Editing a minibinder against the GST C-terminal domain of tetrachloro-p-hydroquinone reductive dehalogenase

The binder covered a largely hydrophobic stretch of helix, together with neighboring loops and a rim bearing arginines. This surface belonged to the GST C-terminal domain of tetrachloro-p-hydroquinone reductive dehalogenase from Sphingobium chlorophenolicum, and the starting design was a three-helix minibinder of 69 residues.

Target sequence: YAEKYPELRSIYQAAHDRIVEHGNCAYDADTVAQAEVDLQKRLDELDAHLADKPFIAGSNYSIADIMWTVLLARIEMLNMTAWISERPNLLAYYQRMKARRSFETARVMPNWKGGI

Starting binder: MKISKKRFREIMEEMVEILDIDRNVEEPSEEAKEAVLEALLSKLNKISQYIPLDEWLEWGEEFLEDYSN

All structures and changes in binding came from computational modelling, and none was measured. Each mutant was built on the best design so far, the incumbent, and compared with it.

1. D54→F + W56→Y changed the binder's third helix, where D54 had no lasting contact and W56 lay against target M67, V70 and L71, hydrogen-bonding to the M67 backbone. With both edits in place, the binder was predicted to far outperform the starting design, and it became the incumbent. Y56 kept the tryptophan's contacts and F54 reached target A35, E36 and L39, although binder L41 lost touch with target V108. The newly covered patch seemed the likeliest source of the gain, but neither edit was tried alone.

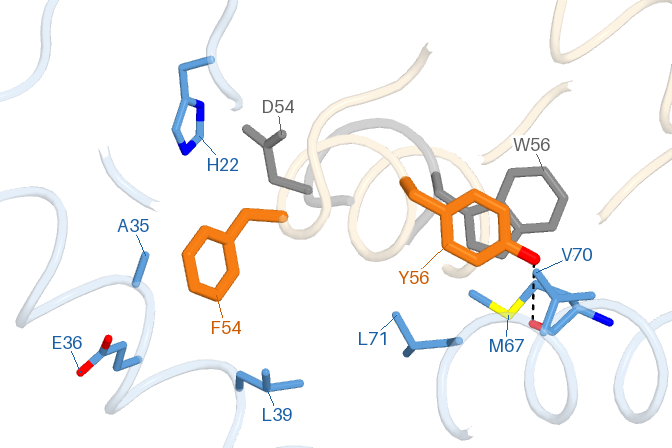
D54→F + W56→Y, with old side chains in gray, new ones in orange, and target residues including A35, E36, L39, M67, V70 and L71 in blue. Dashes in these pictures mark polar contacts in a single prediction; the discussion ignores those that don't recur across predictions.

2. L37→F replaced a leucine in the second helix that rested on target Y61. The mutant's affinity was estimated to be higher than the incumbent's, and the edit was carried forward. F37 had the same partner, so the improvement probably reflected a better fit, a phenyl ring offering the tyrosine a broader surface than leucine did.

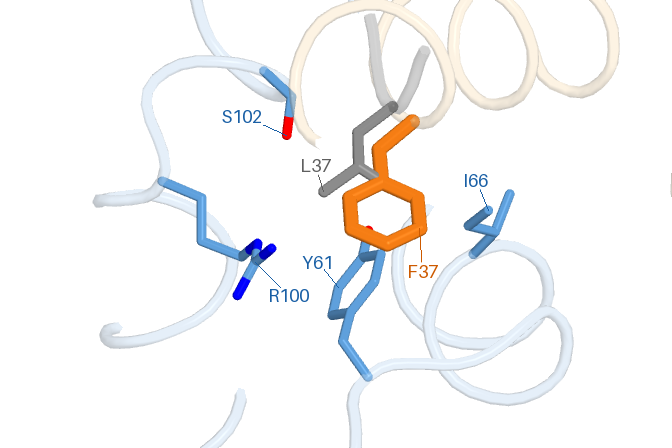
L37→F beside target Y61, I66, R100 and S102.

3. L44→S changed a second-helix leucine seated against target I66, M67 and V70. Relative to the incumbent, the edit made the modelled interaction weaker, and it was dropped. Serine only grazed those residues. A small polar side chain presumably left this hydrophobic patch poorly covered.

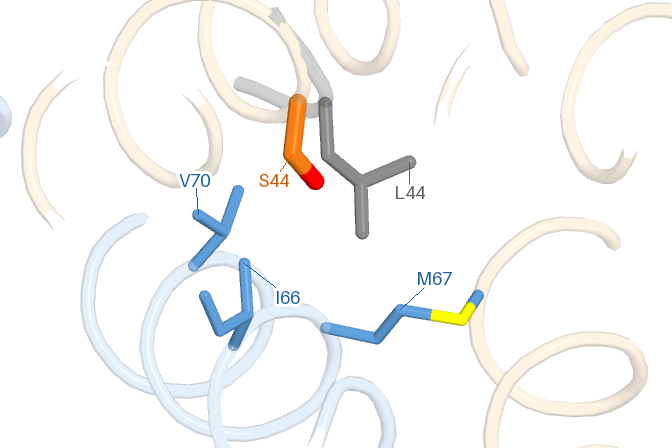
L44→S with target I66, M67 and V70.

4. I51→E fell in the loop between the binder's second and third helices, where the I51 backbone hydrogen-bonded to target R74. In this mutant, predicted recognition of the target was far poorer, and the incumbent stayed. The binder could not be placed reliably, so there were no contacts to explain the result. A glutamate near an arginine might have looked attractive, but the isoleucine may have helped shape the loop that presented the backbone.

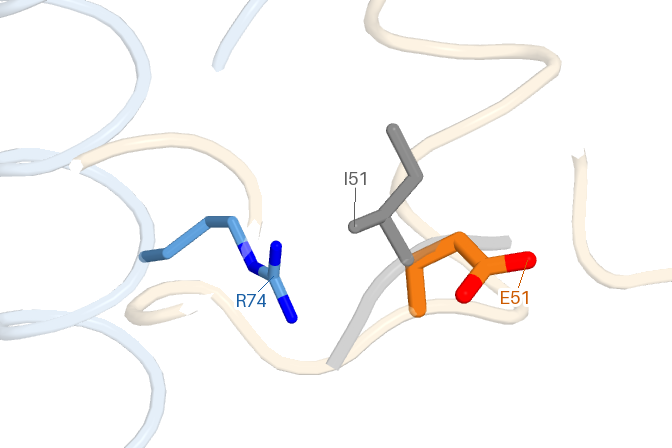
I51→E laid onto the incumbent's pose, with target R74.

5. G60→Y put a ring on the third helix where glycine had only brushed target M67. With it in place, the binder was predicted to outperform the incumbent, which it replaced. Y60 lay against M67 and the binder shifted, bringing its M15 onto target I66, its L19 onto target Y61, and its K33 backbone into a hydrogen bond with that tyrosine. The gain could have come from filling the space over M67, from the new seating, or from replacing a flexible glycine within a helix.

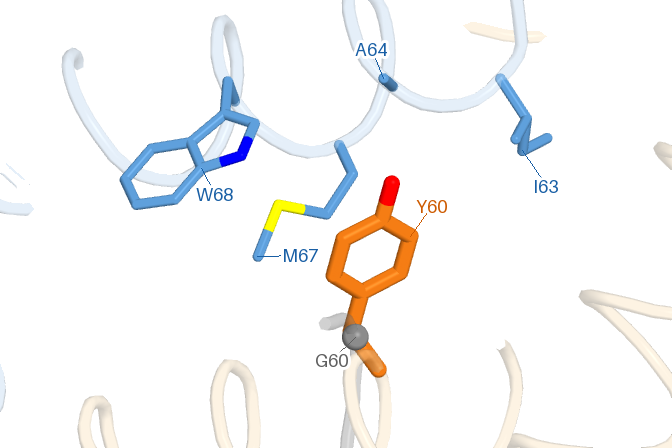
G60→Y among target I63, A64, M67 and W68.

6. N45→T altered a second-helix asparagine that hydrogen-bonded to the backbone of target R107 and touched target V108. The mutant's affinity was estimated to be far below that of the incumbent, so N45 was kept. Threonine still touched V108 but made no bond to R107. Binder M12 and L57 picked up target M67 and L39, respectively, while the M15, L19 and K33 contacts that had come with G60→Y disappeared. The shorter, branched side chain probably could not reach where the amide had.

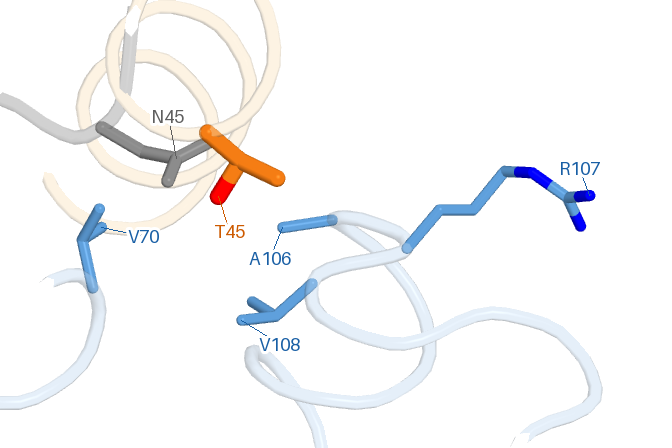
N45→T near target V70, A106, R107 and V108.

7. E34→S replaced a second-helix glutamate that formed a salt bridge with target R100 and both touched and hydrogen-bonded to target S102. Relative to the incumbent, it made the computed interaction much weaker and was discarded. No dependable bound arrangement emerged. Serine lacked both the charge and the reach of glutamate, which suggested that this polar link had helped locate the helix.

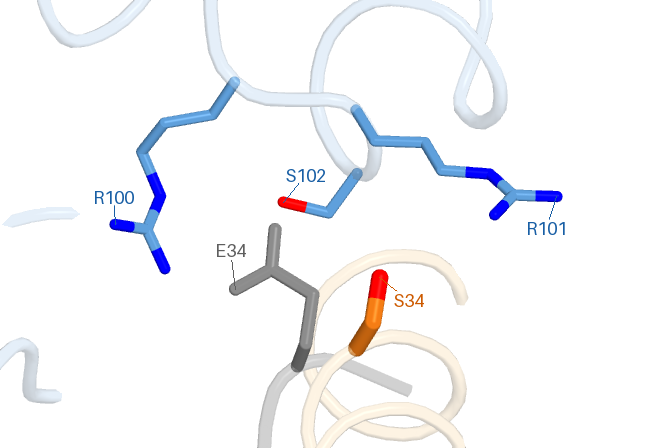
E34→S with target R100, R101 and S102.

8. L41→F enlarged a second-helix residue that sat among target I66, T69, A106 and V108. In this mutant, modelled recognition was far poorer than in the incumbent, and leucine stayed. The binder's position on the target was left uncertain. With neighbors on several sides, the site probably had too little room for a rigid ring.

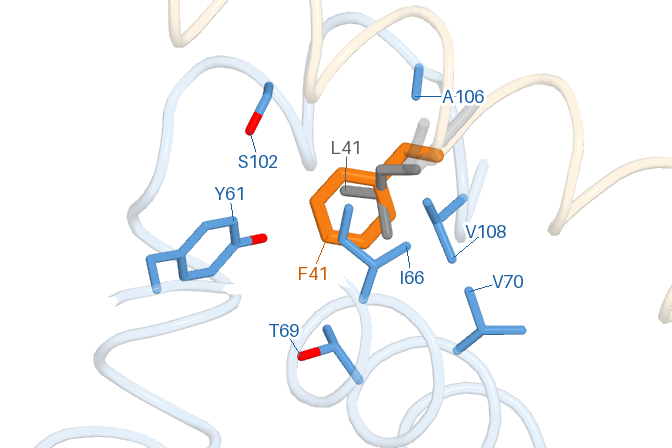
L41→F amid target residues including I66, T69, A106 and V108.

9. L40→I exchanged a second-helix leucine lying on target I66 for its isomer. With this edit, the binder was predicted to fall far short of the incumbent, which stood. I40 still met I66, but the binder moved: its M15 left target I63 and I66, and its L19 left target Y61. New contacts from binder M12 to target M67 and binder Y60 to target W68 evidently did not compensate. Branching next to the backbone may have disturbed how the binder's helices fitted together.

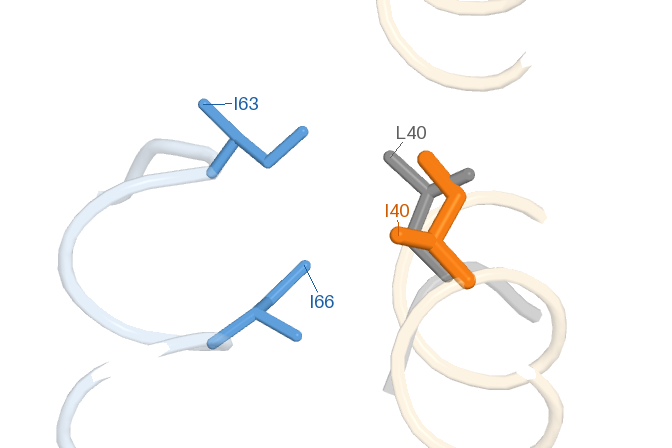
L40→I beside target I63 and I66.

10. E34→S + N45→A changed both the glutamate that engaged target R100 and S102 and the asparagine that met target R107 and V108. The double mutant's affinity was estimated to be far lower than the incumbent's, and neither edit was kept. In a shifted pose, S34 had no regular partner and A45 retained only the contact with V108. Both polar links were gone, a plausible cause, but E34→S had already been very costly alone, so the share due to alanine could not be judged.

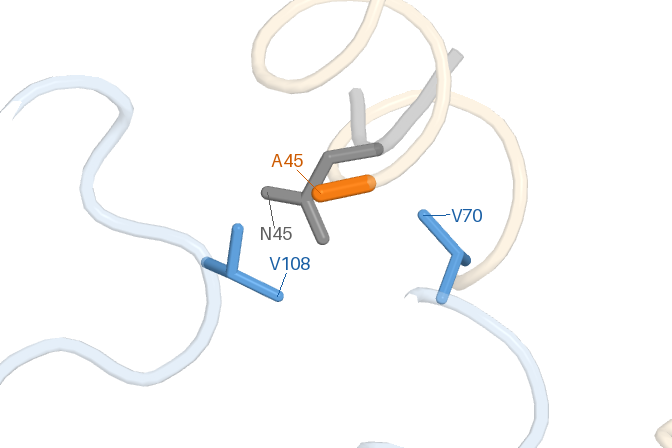
N45→A with target V70 and V108, the incumbent laid onto the new pose.

11. F37→D put an acid in place of the ring that by now lay against target Y61, I66 and R100, with a backbone hydrogen bond to Y61. Relative to the incumbent, the edit made the predicted interaction far weaker, and F37 remained. The aspartate did form a salt bridge with target R100 and hydrogen bonds to target Y61 and S102, but the M15, L19 and K33 contacts that the binder had gained with G60→Y were lost. The new bonds probably could not repay the loss of hydrophobic burial and the cost of stripping water from a carboxylate.

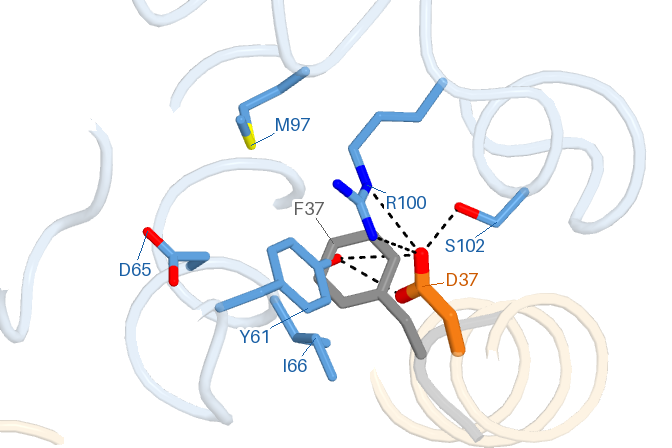
F37→D with target Y61, D65, I66, M97, R100 and S102.

12. E55→F changed a third-helix glutamate that just skimmed target N24. In this mutant, computed recognition was much poorer than in the incumbent, and the edit was set aside. F55 found target Y27 and the pose shifted, but no other contact was lost, so the contacts did not explain the size of the drop.

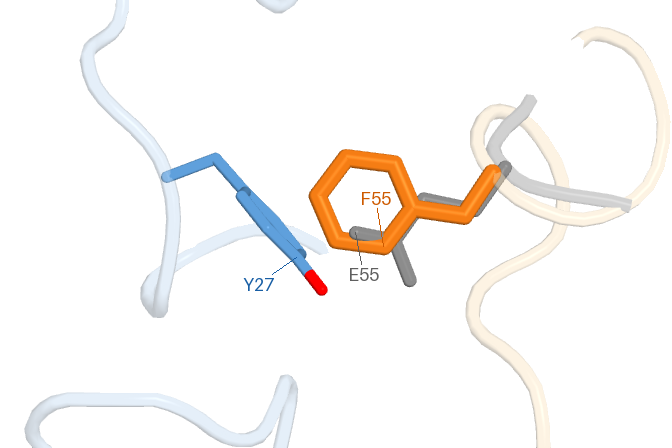
E55→F with target Y27, the incumbent laid onto the new pose.

13. V36→P replaced a second-helix valine in glancing contact with target Y61. With proline in place, the binder was expected to underperform the incumbent by a wide margin, and valine was retained. P36 made no consistent contact, and the binder resettled, gaining contacts with target M67, S102 and A106 but losing some at target Y61 and I66. Proline, having no amide hydrogen to donate, probably distorted the helix right beside binder F37.

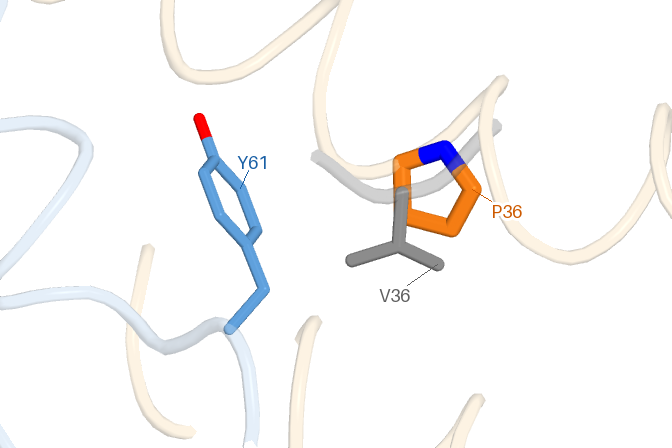
V36→P next to target Y61.

14. L40→V shortened the binder leucine that rested on target I66. The mutant's estimated affinity was far lower than the incumbent's, so it went no further. V40 kept that contact, but the binder shifted, its M15 again leaving target I63 and I66 and its L19 leaving target Y61. Since isoleucine had done much the same at leucine's size, their shared β-branching was a likelier cause than lost volume.

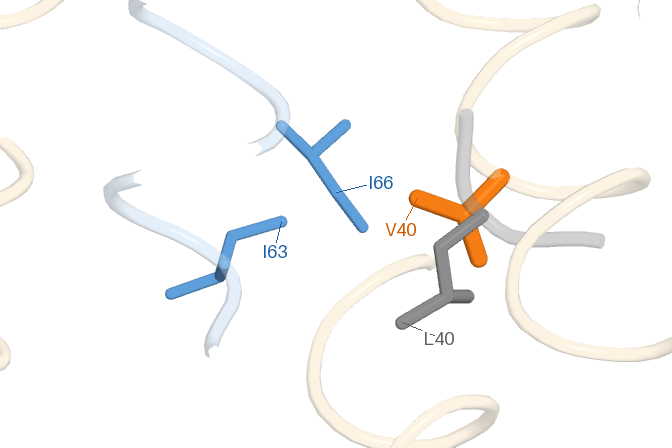
L40→V beside target I63 and I66.

15. L44→S was tried again, now in the binder carrying Y60, where the leucine still covered target I66, M67 and V70. Relative to this incumbent, it made the modelled interaction far weaker and was rejected. This time the mutant could not be positioned with any confidence. The tyrosine over target M67 apparently did not relieve the need for a hydrophobic side chain at binder position 44.

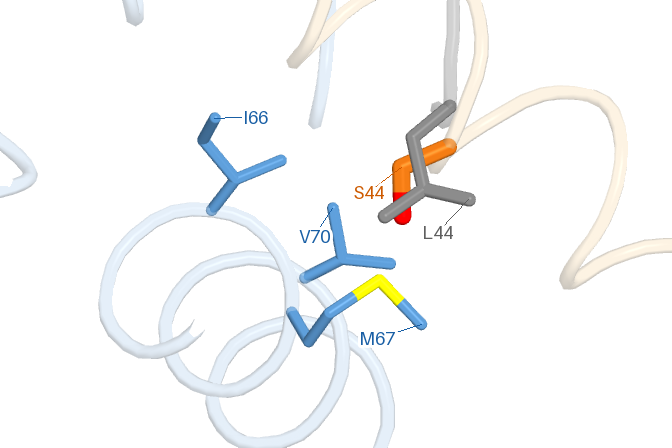
L44→S in the Y60 binder, with target I66, M67 and V70.

16. F37→L restored the starting residue where phenylalanine contacted target Y61, I66 and R100. In this mutant, predicted recognition was far poorer than in the incumbent, and F37 was kept. Leucine touched only Y61, without the backbone hydrogen bond, and binder L19 and K33 also lost their hold on that tyrosine. The result agreed with the second mutant and suggested that the ring supported the surrounding contacts as well as its own.

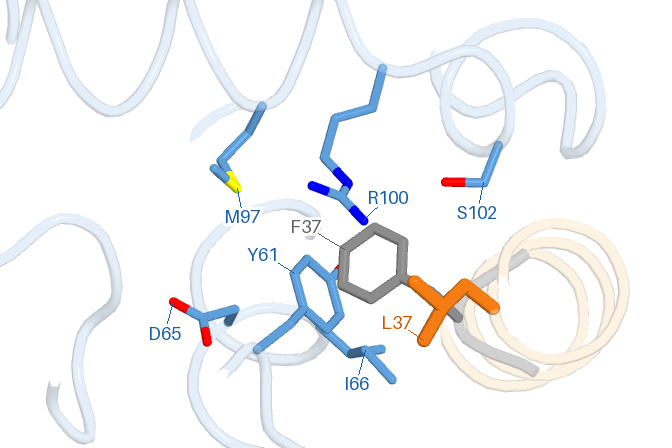
F37→L with target Y61, D65, I66, M97, R100 and S102.

17. S42→V altered a second-helix serine lying against target A106. With valine there, the binder was predicted to perform far below the incumbent, which was unchanged. V42 still touched A106, and binder E38 and L41 gained target A106 and S102, respectively, but the binder's M15, L19 and K33 lost the contacts acquired with G60→Y. The bulkier, branched residue may have wedged the helix slightly out of place, although the local contacts gave no clear cause.

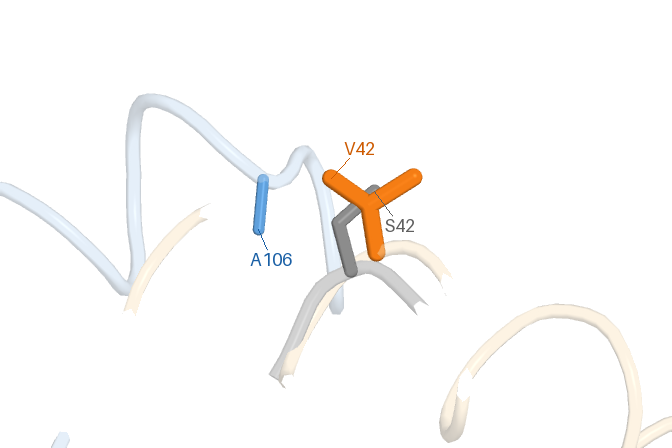
S42→V next to target A106.

18. F54→G removed the third-helix ring that covered target A35, E36 and L39. The mutant's affinity was estimated to be far lower than that of the incumbent, and phenylalanine stayed. Glycine held no lasting contact, and the binder slid, giving up contacts at target Y61 and I66 while making others elsewhere. This supported a role for the ring in the first mutant's gain, although glycine could also have loosened the helix.

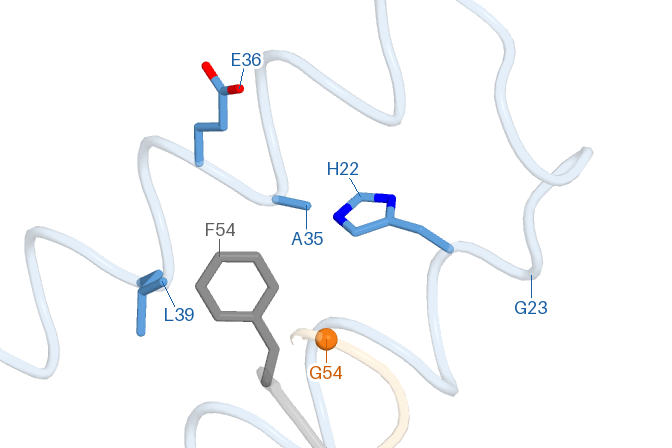
F54→G with target H22, G23, A35, E36 and L39.

19. N45→L put a nonpolar residue of similar size in place of the asparagine that bonded to the backbone of target R107 and touched target V108. Relative to the incumbent, it made the predicted interaction much weaker and was not adopted. No trustworthy pose was found. Leucine's side chain could not form a hydrogen bond, and threonine and alanine had also lacked the one to R107, so that bond was probably what distinguished asparagine.

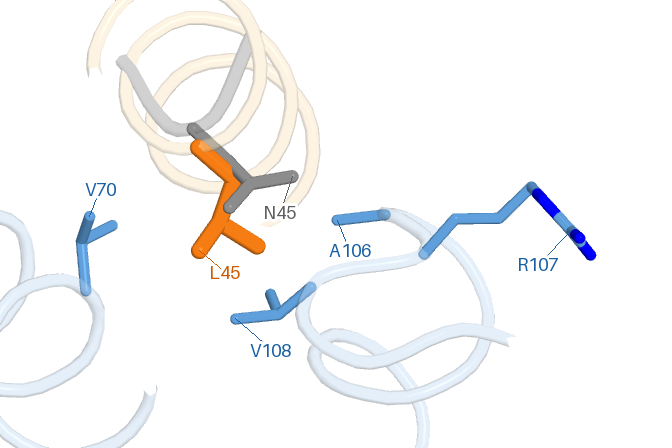
N45→L laid onto the incumbent's pose, with target V70, A106, R107 and V108.

The best design overall was the fifth mutant, carrying L37→F + D54→F + W56→Y + G60→Y. It was predicted to bind far better than the starting design, and its interface was modelled with confidence.

Final binder: MKISKKRFREIMEEMVEILDIDRNVEEPSEEAKEAVFEALLSKLNKISQYIPLFEYLEWYEEFLEDYSN

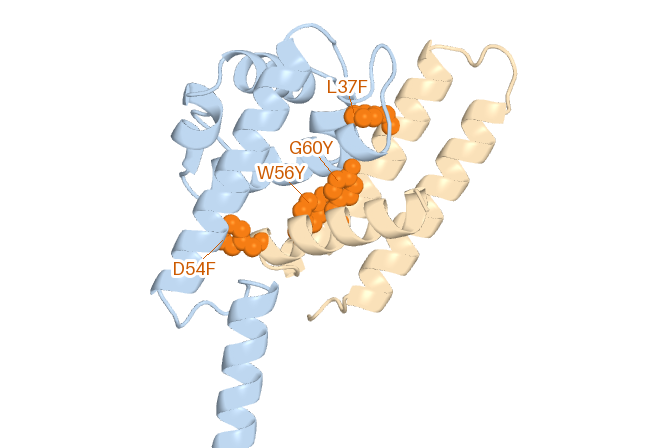
The final complex, with the target in pale blue, the binder in pale orange, and the side chains that differ from the start as orange spheres.

Taken together, the predictions favored a binder that covered the target's hydrophobic helix, from I63 to L71, with closely fitted side chains. On the binder's second helix this meant leucines at 40, 41 and 44, gathered around target I66. Aromatic residues suited the positions around that core: binder F37 against target Y61, binder Y60 over target M67, and binder F54 on target A35, E36 and L39. Tyrosine and tryptophan made the same contacts at binder position 56, and no mutant compared them in isolation.

At the rim, the predictions favored polar groups with the reach to meet specific partners, namely binder E34 for target R100 and S102, and binder N45 for the backbone of target R107. They also favored keeping the binder's small S42 and its I51, whose backbone met target R74. The binder changes to avoid were β-branched residues at 40 or 42, a ring at 41 or 55, proline at 36, glycine at 54, and polar replacements at 37, 44 or 51. A new contact alone was a poor guide, since many mutants gained one yet had lower predicted affinity, often while the binder's first helix lost contacts with target Y61 and I66.